Replacements in a minibinder against a Campylobacterales thioesterase domain-containing protein

The target, a thioesterase domain-containing protein from Campylobacterales: MQNYQVRIYFEDTDCGQIVYHTNYIKYCERARSELFFSQGLKPFLGDSGFVLKSLKADFCSSARLGDLLEVRSELKEMKNASVIMQQDIYRIYNALENRQCDELVFKGEITLAFVDVKNGKIAKIPQQMREVLV

The starting minibinder, 93 residues long: SEENRRAKARAKAILREVAAEWGVSIEEDDDDDDGDPFAEFGTDVGGVEYLVAIDRGRVQLVPQEAEPDDPDDPDAEALTRDLEARFRAALNA

This is the structural model for those sequences.
């Protein structure tokens, strides 16, 4: 899987210039979506898409304004209509110290289900989309 | 979770009971994972494929596209209706 990089701006931070921790979940979602977009595909099909069912998260260190982060995604399990992914976020540039690094910021184990959102029913992940995530 | 484990066991029991009552084969996906809060597995009952989802103890049965039915074999629809009725009853307990 390709890695997704994000620069931390003021809007990502709280009053301490530290990333507000819910944003790590947002970066993980963007990283997943970019796996599809980078191949000219969409992370949904009609009214069906992935819905986050659970997240197990560790907030390992704090990211700060100006840092560059990298979301590293790995498939742990692929089922008919659900996936489990590991999405870990590393700081690769420390803005405060003006230097490159490789420091773990966030660990997330994410469970997604493929669901038709009009009726709430589980749906099989289309083969083309499965191939993106493998 | 224990809730999802119990619901999955009940769903599998219903599938096996219905298969036995209808005298048809049953195949279940290789799935030994409890899933929290969400689990799913596939099953084939009498040649009809279903997805089964367990979400915080609630069970959903979704029939998949069956092989094109022989015009002289309507049993797939009746089987699906029976399974749906059984699962509906279990979900409304």
């Amino acid at each position: 899987m390709q890695n997704y990089q994000v620069r931390i701006y003021f809007e990502d931070t709280d009053c301490g210039q530290i990333v507000y921790h819910t944003n790590y979940i947002k970066y993980c979602e963007r990283a997943r979506s970019e796996l599809f977009f980078s191949q000219g595909l969409k992370p949904f099909l009609g009214d069906s898409g992935f819905v986050l069912k659970s997240l197990k998260a560790d907030f390992c260190s704090s990211a700060r304004l100006g840092d560059l982060l990298e979301v590293r995604s790995e498939l742990k399990e692929m089922k008919n209509a659900s996936v489990i992914m590991q999405q870990d976020i590393y700081r690769i540039y420390n803005a405060l110290e003006n230097r490159q690094c490789d420091e773990l910021v966030f660990k997330g184990e994410i469970t997604l289900a493929f669901v038709d959102v009009k009726n709430g029913k589980i749906a099989k992940i289309p083969q083309q989309m499965r191939e993106v995530l493998v | 979770s224990e809730e999802n484990r119990r619901a999955k066991a009940r769903a599998k029991a219903i599938l096996r009971e219905v298969a036995a009552e209808w005298g048809v084969s049953i195949e279940e996906d290789d799935d030994d994972d409890d899933g929290d809060p969400f689990a799913e597995f596939g099953t084939d009952v009498g040649g009809v494929e279903y997805l089964v989802a367990i979400d915080r103890g609630r069970v959903q049965l979704v029939p998949q596209e069956a092989e094109p039915d022989d015009p002289d074999d309507p049993d797939a629809e009746a089987l699906t209706r029976d399974l749906e009725a059984r699962f509906r009853a279990a979900l409304n307990a």

The site combined target strands bearing K53, S82, A113 and I122 with loops around N80 and K124. From the binder's first strand, F38 lay against those strand residues, while E40 hydrogen-bonded to the target backbone at N80, A81 and S82. The second strand brought L51 and A53 against target I122, with E49 and D55 forming salt bridges to target K124 and K53 respectively. On the third, Q60 hydrogen-bonded to the backbone of target G120 and I122. All structures and outcomes here are model predictions, untested by experiment.

The first variant, E40→S + L51→W, was predicted to impair binding severely, and the starting sequence remained the working design. The model could not place the variant reliably. Serine may have been too short to reach the target's N80–S82 backbone, or tryptophan too bulky for leucine's place against target I122, A123 and K124.

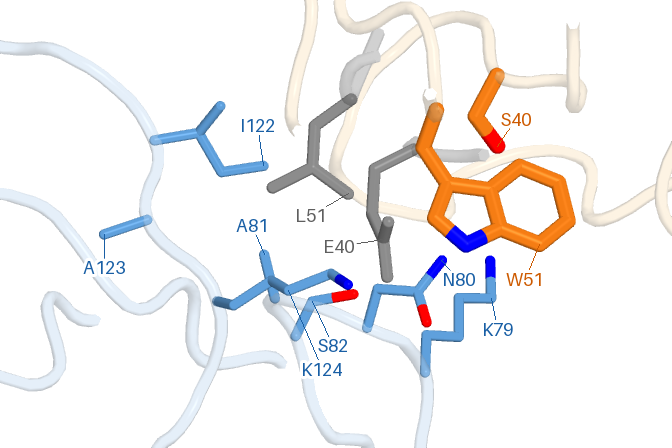
E40→S + L51→W is laid onto the earlier pose beside target K79–S82 and I122–K124, with old side chains gray, new ones orange and target residues blue. Here and below, any dashes link polar atoms that lie close in one sampled model; the discussion ignores those that don't recur across predictions.

With D36→N + V45→I + V52→I + L61→F, the modelled interface improved, and this became the working design. In the binder's loop, D36 had made a backbone hydrogen bond to target S54; the neutral N36 instead touched and hydrogen-bonded to target T111. Binder I52 only grazed target I122, and I45 and F61 made no steady contact. The new bond may have helped, but so may altered packing within the binder.

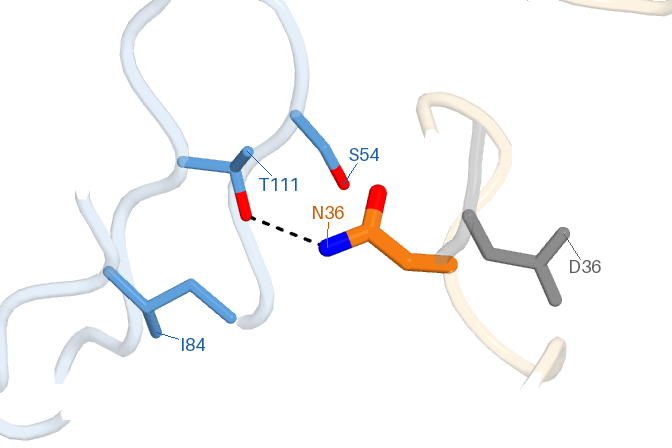
D36→N is shown with target S54, I84 and T111.

N36→M was inferior by the score and was dropped. Methionine lay against target K79, S82 and I84, giving up the bond to T111, and binder P37 left target S54. A new salt bridge from binder D33 to target K79 apparently did not compensate, suggesting that a short polar side chain suited position 36 better.

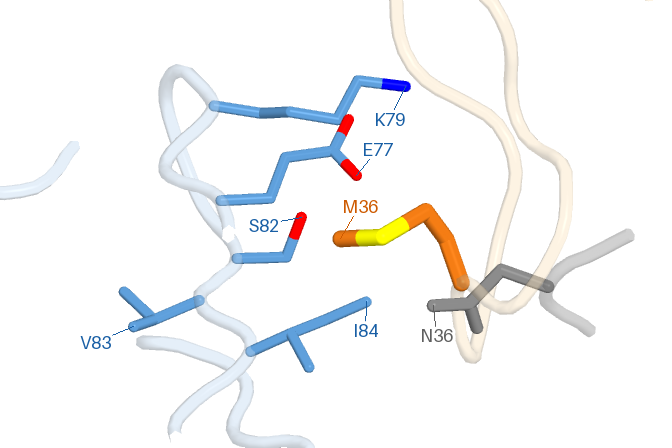
N36→M is shown near target K79, S82 and I84, with the old binder laid onto the new pose.

I26→L + N36→D + I45→V + E49→Y was far less likely to bind, by the model, and was discarded. No dependable pose emerged. Two replacements merely restored starting residues, and binder I26 had made no steady contact. That made the loss of E49's charge opposite target K124 a reasonable suspect, though it was not isolated.

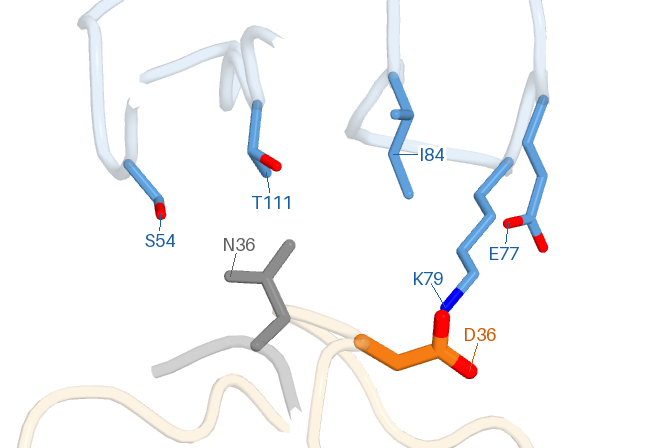
N36→D is laid onto the earlier pose near target S54, I84 and T111.

Q60→R was predicted to be strongly deleterious, so glutamine stayed. Its amide, able both to donate and to accept hydrogen bonds, had engaged the backbone of target G120 and I122. Arginine's longer, charged side chain only donates, and would have sat beside target K121, which may explain why the model found no convincing placement.

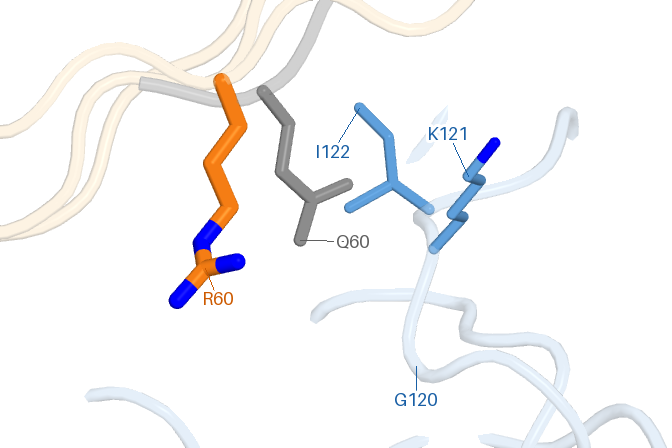
Q60→R is shown with target G120, K121 and I122.

G42→D + R56→H was predicted to improve binding and was carried forward. Where glycine had offered no side chain, D42 touched and hydrogen-bonded to target N80. Binder H56 only brushed target K53, whose backbone R56 had bonded, but it may have eased repulsion from that lysine. Binder F38 regained contact with target S82 and I122, although other contacts lapsed, including Q60's bond to target G120. Either replacement could have been responsible.

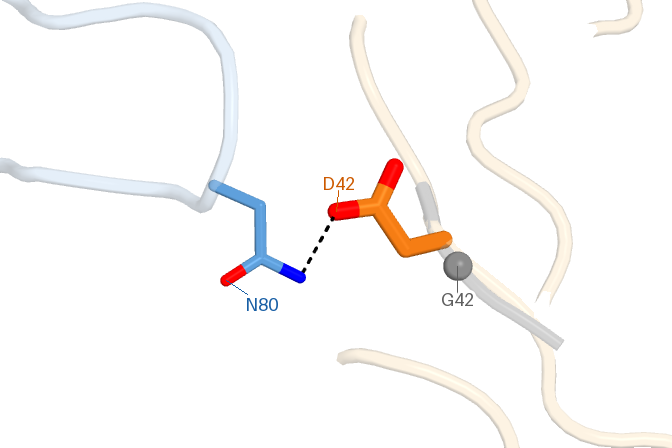
G42→D is shown with target N80.

A19→L was superior by the score and joined the working design. Neither side chain at this position in the first helix made steady contact with the target. Elsewhere, binder A53 returned to target I122 and Q60 to target G120, while binder E49 and L51 lost contact with target N80. The larger side chain perhaps adjusted the binder's own packing; the contacts gave no direct explanation.

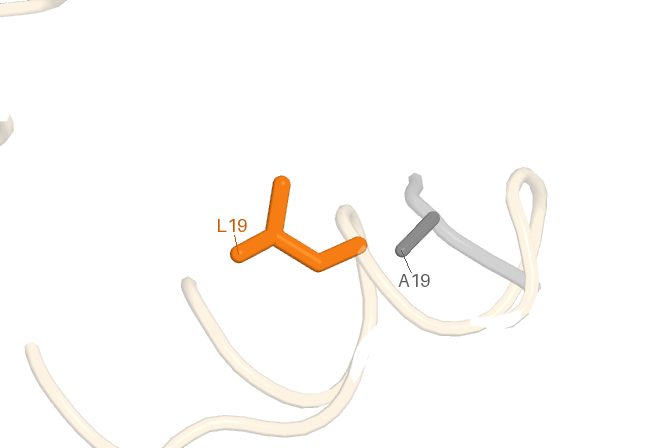
A19→L is shown with the old binder laid onto the new pose and no target residue close enough to draw.

With E40→N + L51→I, the modelled interface deteriorated sharply, and neither replacement was kept. The binder's position became uncertain. Asparagine lacks the reach and charge with which E40 had engaged target K79–S82, while isoleucine branches nearer the backbone and may have fitted less well against target I122–K124.

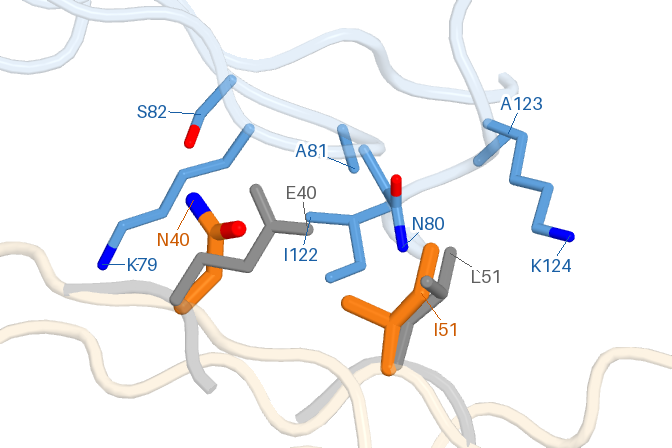
E40→N + L51→I is laid onto the earlier pose beside target K79–S82 and I122–K124.

E40→L + E49→R + L51→I + Q64→M was far inferior by the score and was set aside. Without a reliable pose, only chemistry offered clues. Leucine could not reproduce E40's side-chain hydrogen bonds, and arginine reversed the charge facing target K124, a lysine that binder L51 and Q64 had also touched.

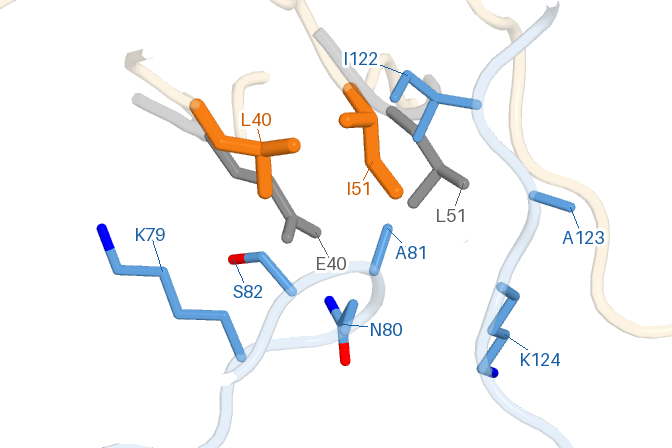
E40→L + L51→I is shown with target K79–S82 and I122–K124.

E77→V, in the binder's second helix, was predicted to be neutral and was not adopted. Neither glutamate nor valine made steady contact with the target, consistent with this charge mattering little to the interface.

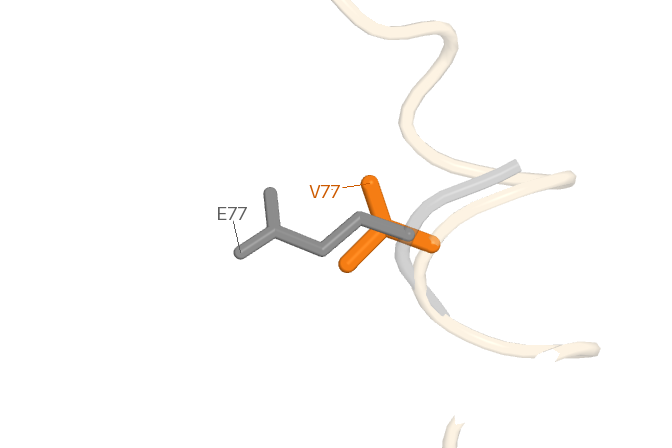
The binder's E77→V is shown with no target residue close enough to draw.

D34→E + A53→L was predicted to impair binding greatly and went no further. Binder D34 had formed a salt bridge with target K56; E34 did not, and neighbouring D33 took over. L53 still touched target I122, but binder F38 lost that residue and Q60 lost its backbone bonds. Leucine may have wedged the surfaces apart, although the loop replacement could also have contributed.

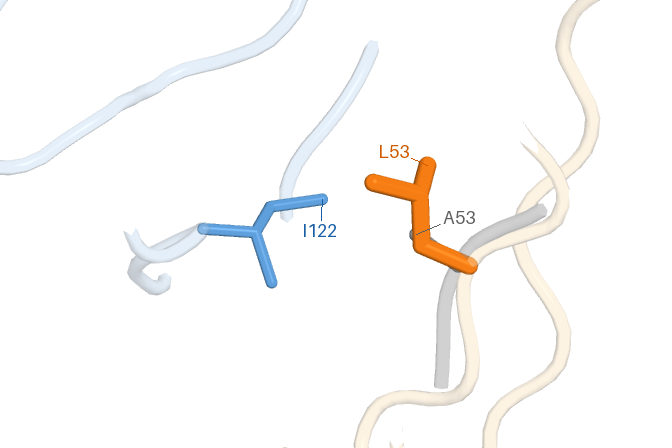
A53→L is shown with target I122.

F38→E made the design much less likely to bind, by the model, and phenylalanine was retained. Its ring had spanned target K53, S82, T111, A113 and I122, whereas the variant could not be placed with confidence. Burying a carboxylate on that largely uncharged patch was probably costly, even with a lysine nearby.

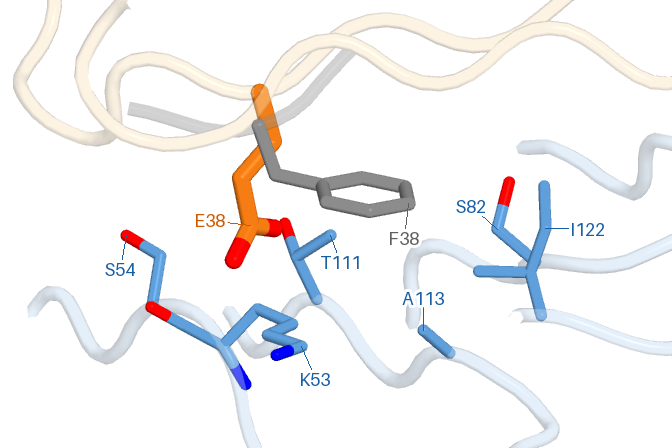
F38→E is laid onto the earlier pose among target K53, S82, T111, A113 and I122.

A53→G was predicted to be deleterious and was not kept. Without the methyl group, the position scarcely reached target I122, and binder E40 lost backbone hydrogen bonds with target K79 and S82. Together with the leucine variant, this suggested a space about the size of alanine.

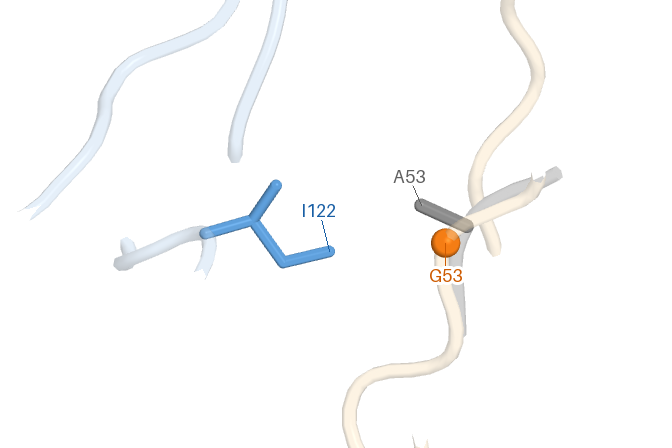
A53→G is shown with target I122.

The modelled interface deteriorated with V62→I, so valine stayed on the third strand. Both side chains rested against target K121. Binder Q64 gained a hydrogen bond to target K124, among other new contacts, but E49 lost its salt bridge there, and binder E40 and D42 loosened against target K79 and N80. The extra bulk may have shifted the binder's seating.

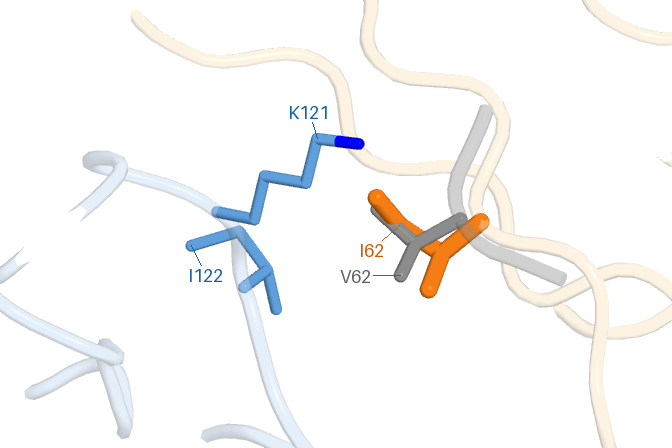
V62→I is shown with target K121 and I122.

Q60→K was less likely to bind, by the model, and the working design stood. Lysine kept the hydrogen bond to the backbone of target G120 but lost that to I122. Like arginine, its side chain cannot accept a hydrogen bond, supporting the idea that this backbone needed both halves of an amide.

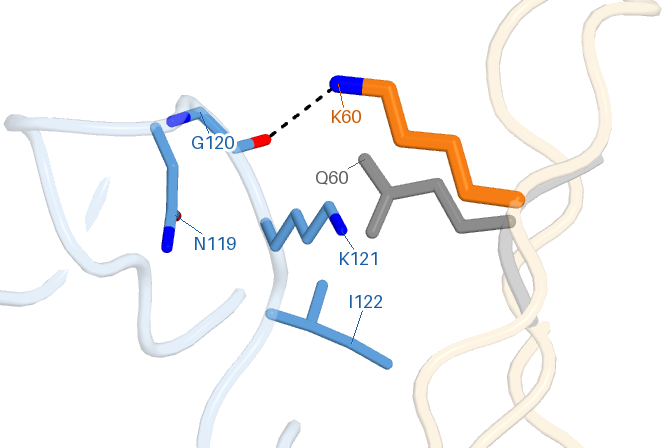
Q60→K is shown with target N119–I122.

E40→S + D42→T + P63→K + Q64→L was predicted to be strongly deleterious and was discarded. S40 only skimmed the target stretch that glutamate had gripped, and T42 touched target N80 without hydrogen-bonding. Neither K63 nor L64 made steady contact, and target K124 lost its contacts with binder positions 49, 51 and 64. With both target loops affected, no single replacement could be blamed.

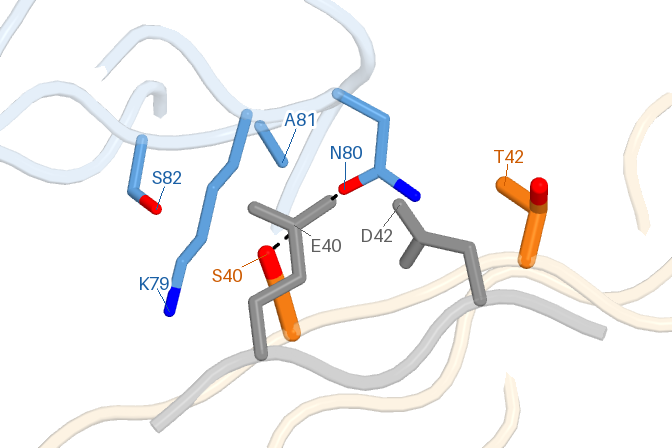
E40→S + D42→T is shown with target K79–S82.

G35→D was predicted to be beneficial and was adopted. The new loop aspartate only grazed target K56, but binder D33 gained a salt bridge to that lysine, while also approaching the like-charged target E109. Added charge or reduced loop flexibility may have helped. The same D33 contacts had appeared with D34→E + A53→L, so they were no guarantee of improvement.

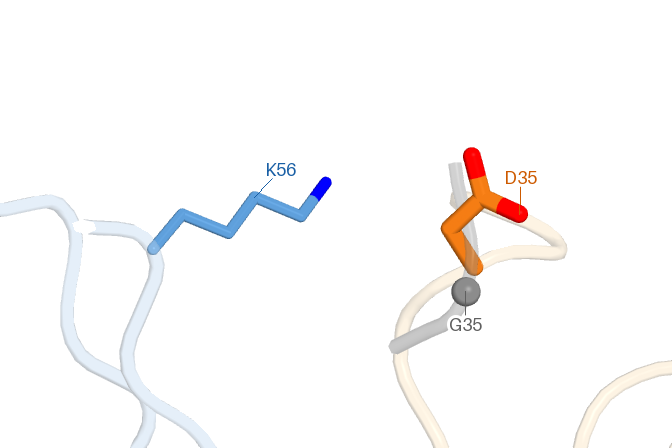
G35→D is shown with target K56.

That variant was the best overall, far superior to the start by the score, and its interface was modelled with confidence. It carried A19→L + G35→D + D36→N + G42→D + V45→I + V52→I + R56→H + L61→F.

The final sequence: SEENRRAKARAKAILREVLAEWGVSIEEDDDDDDDNPFAEFDTDIGGVEYLIAIDHGRVQFVPQEAEPDDPDDPDAEALTRDLEARFRAALNA

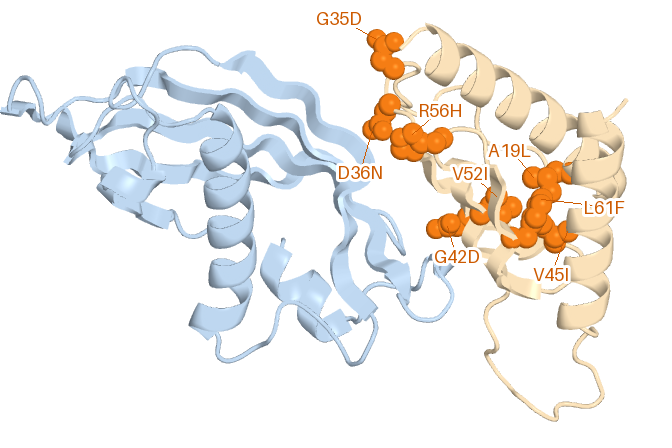
The final complex is shown with the target pale blue, the binder pale orange and the side chains that differ from the start as orange spheres.

For this target, the predictions favored a binder with an aromatic ring at 38 over target A113 and I122, a glutamine amide at 60 against the target's G120–I122 backbone, alanine at 53 and valine at 62. Asparagine suited position 36, facing target T111. They also appeared to favor glutamate at 40 for target K79–S82, leucine at 51, aspartate at 42 for target N80, and an acid at 49 for target K124, though these were changed only in combination. An acidic loop near target K56 was favored too, as was leucine at 19, away from the interface. The changes to avoid, by the model, were an acid at 38, a basic residue at 60, methionine at 36, glycine or probably a large side chain at 53, and extra bulk at 62.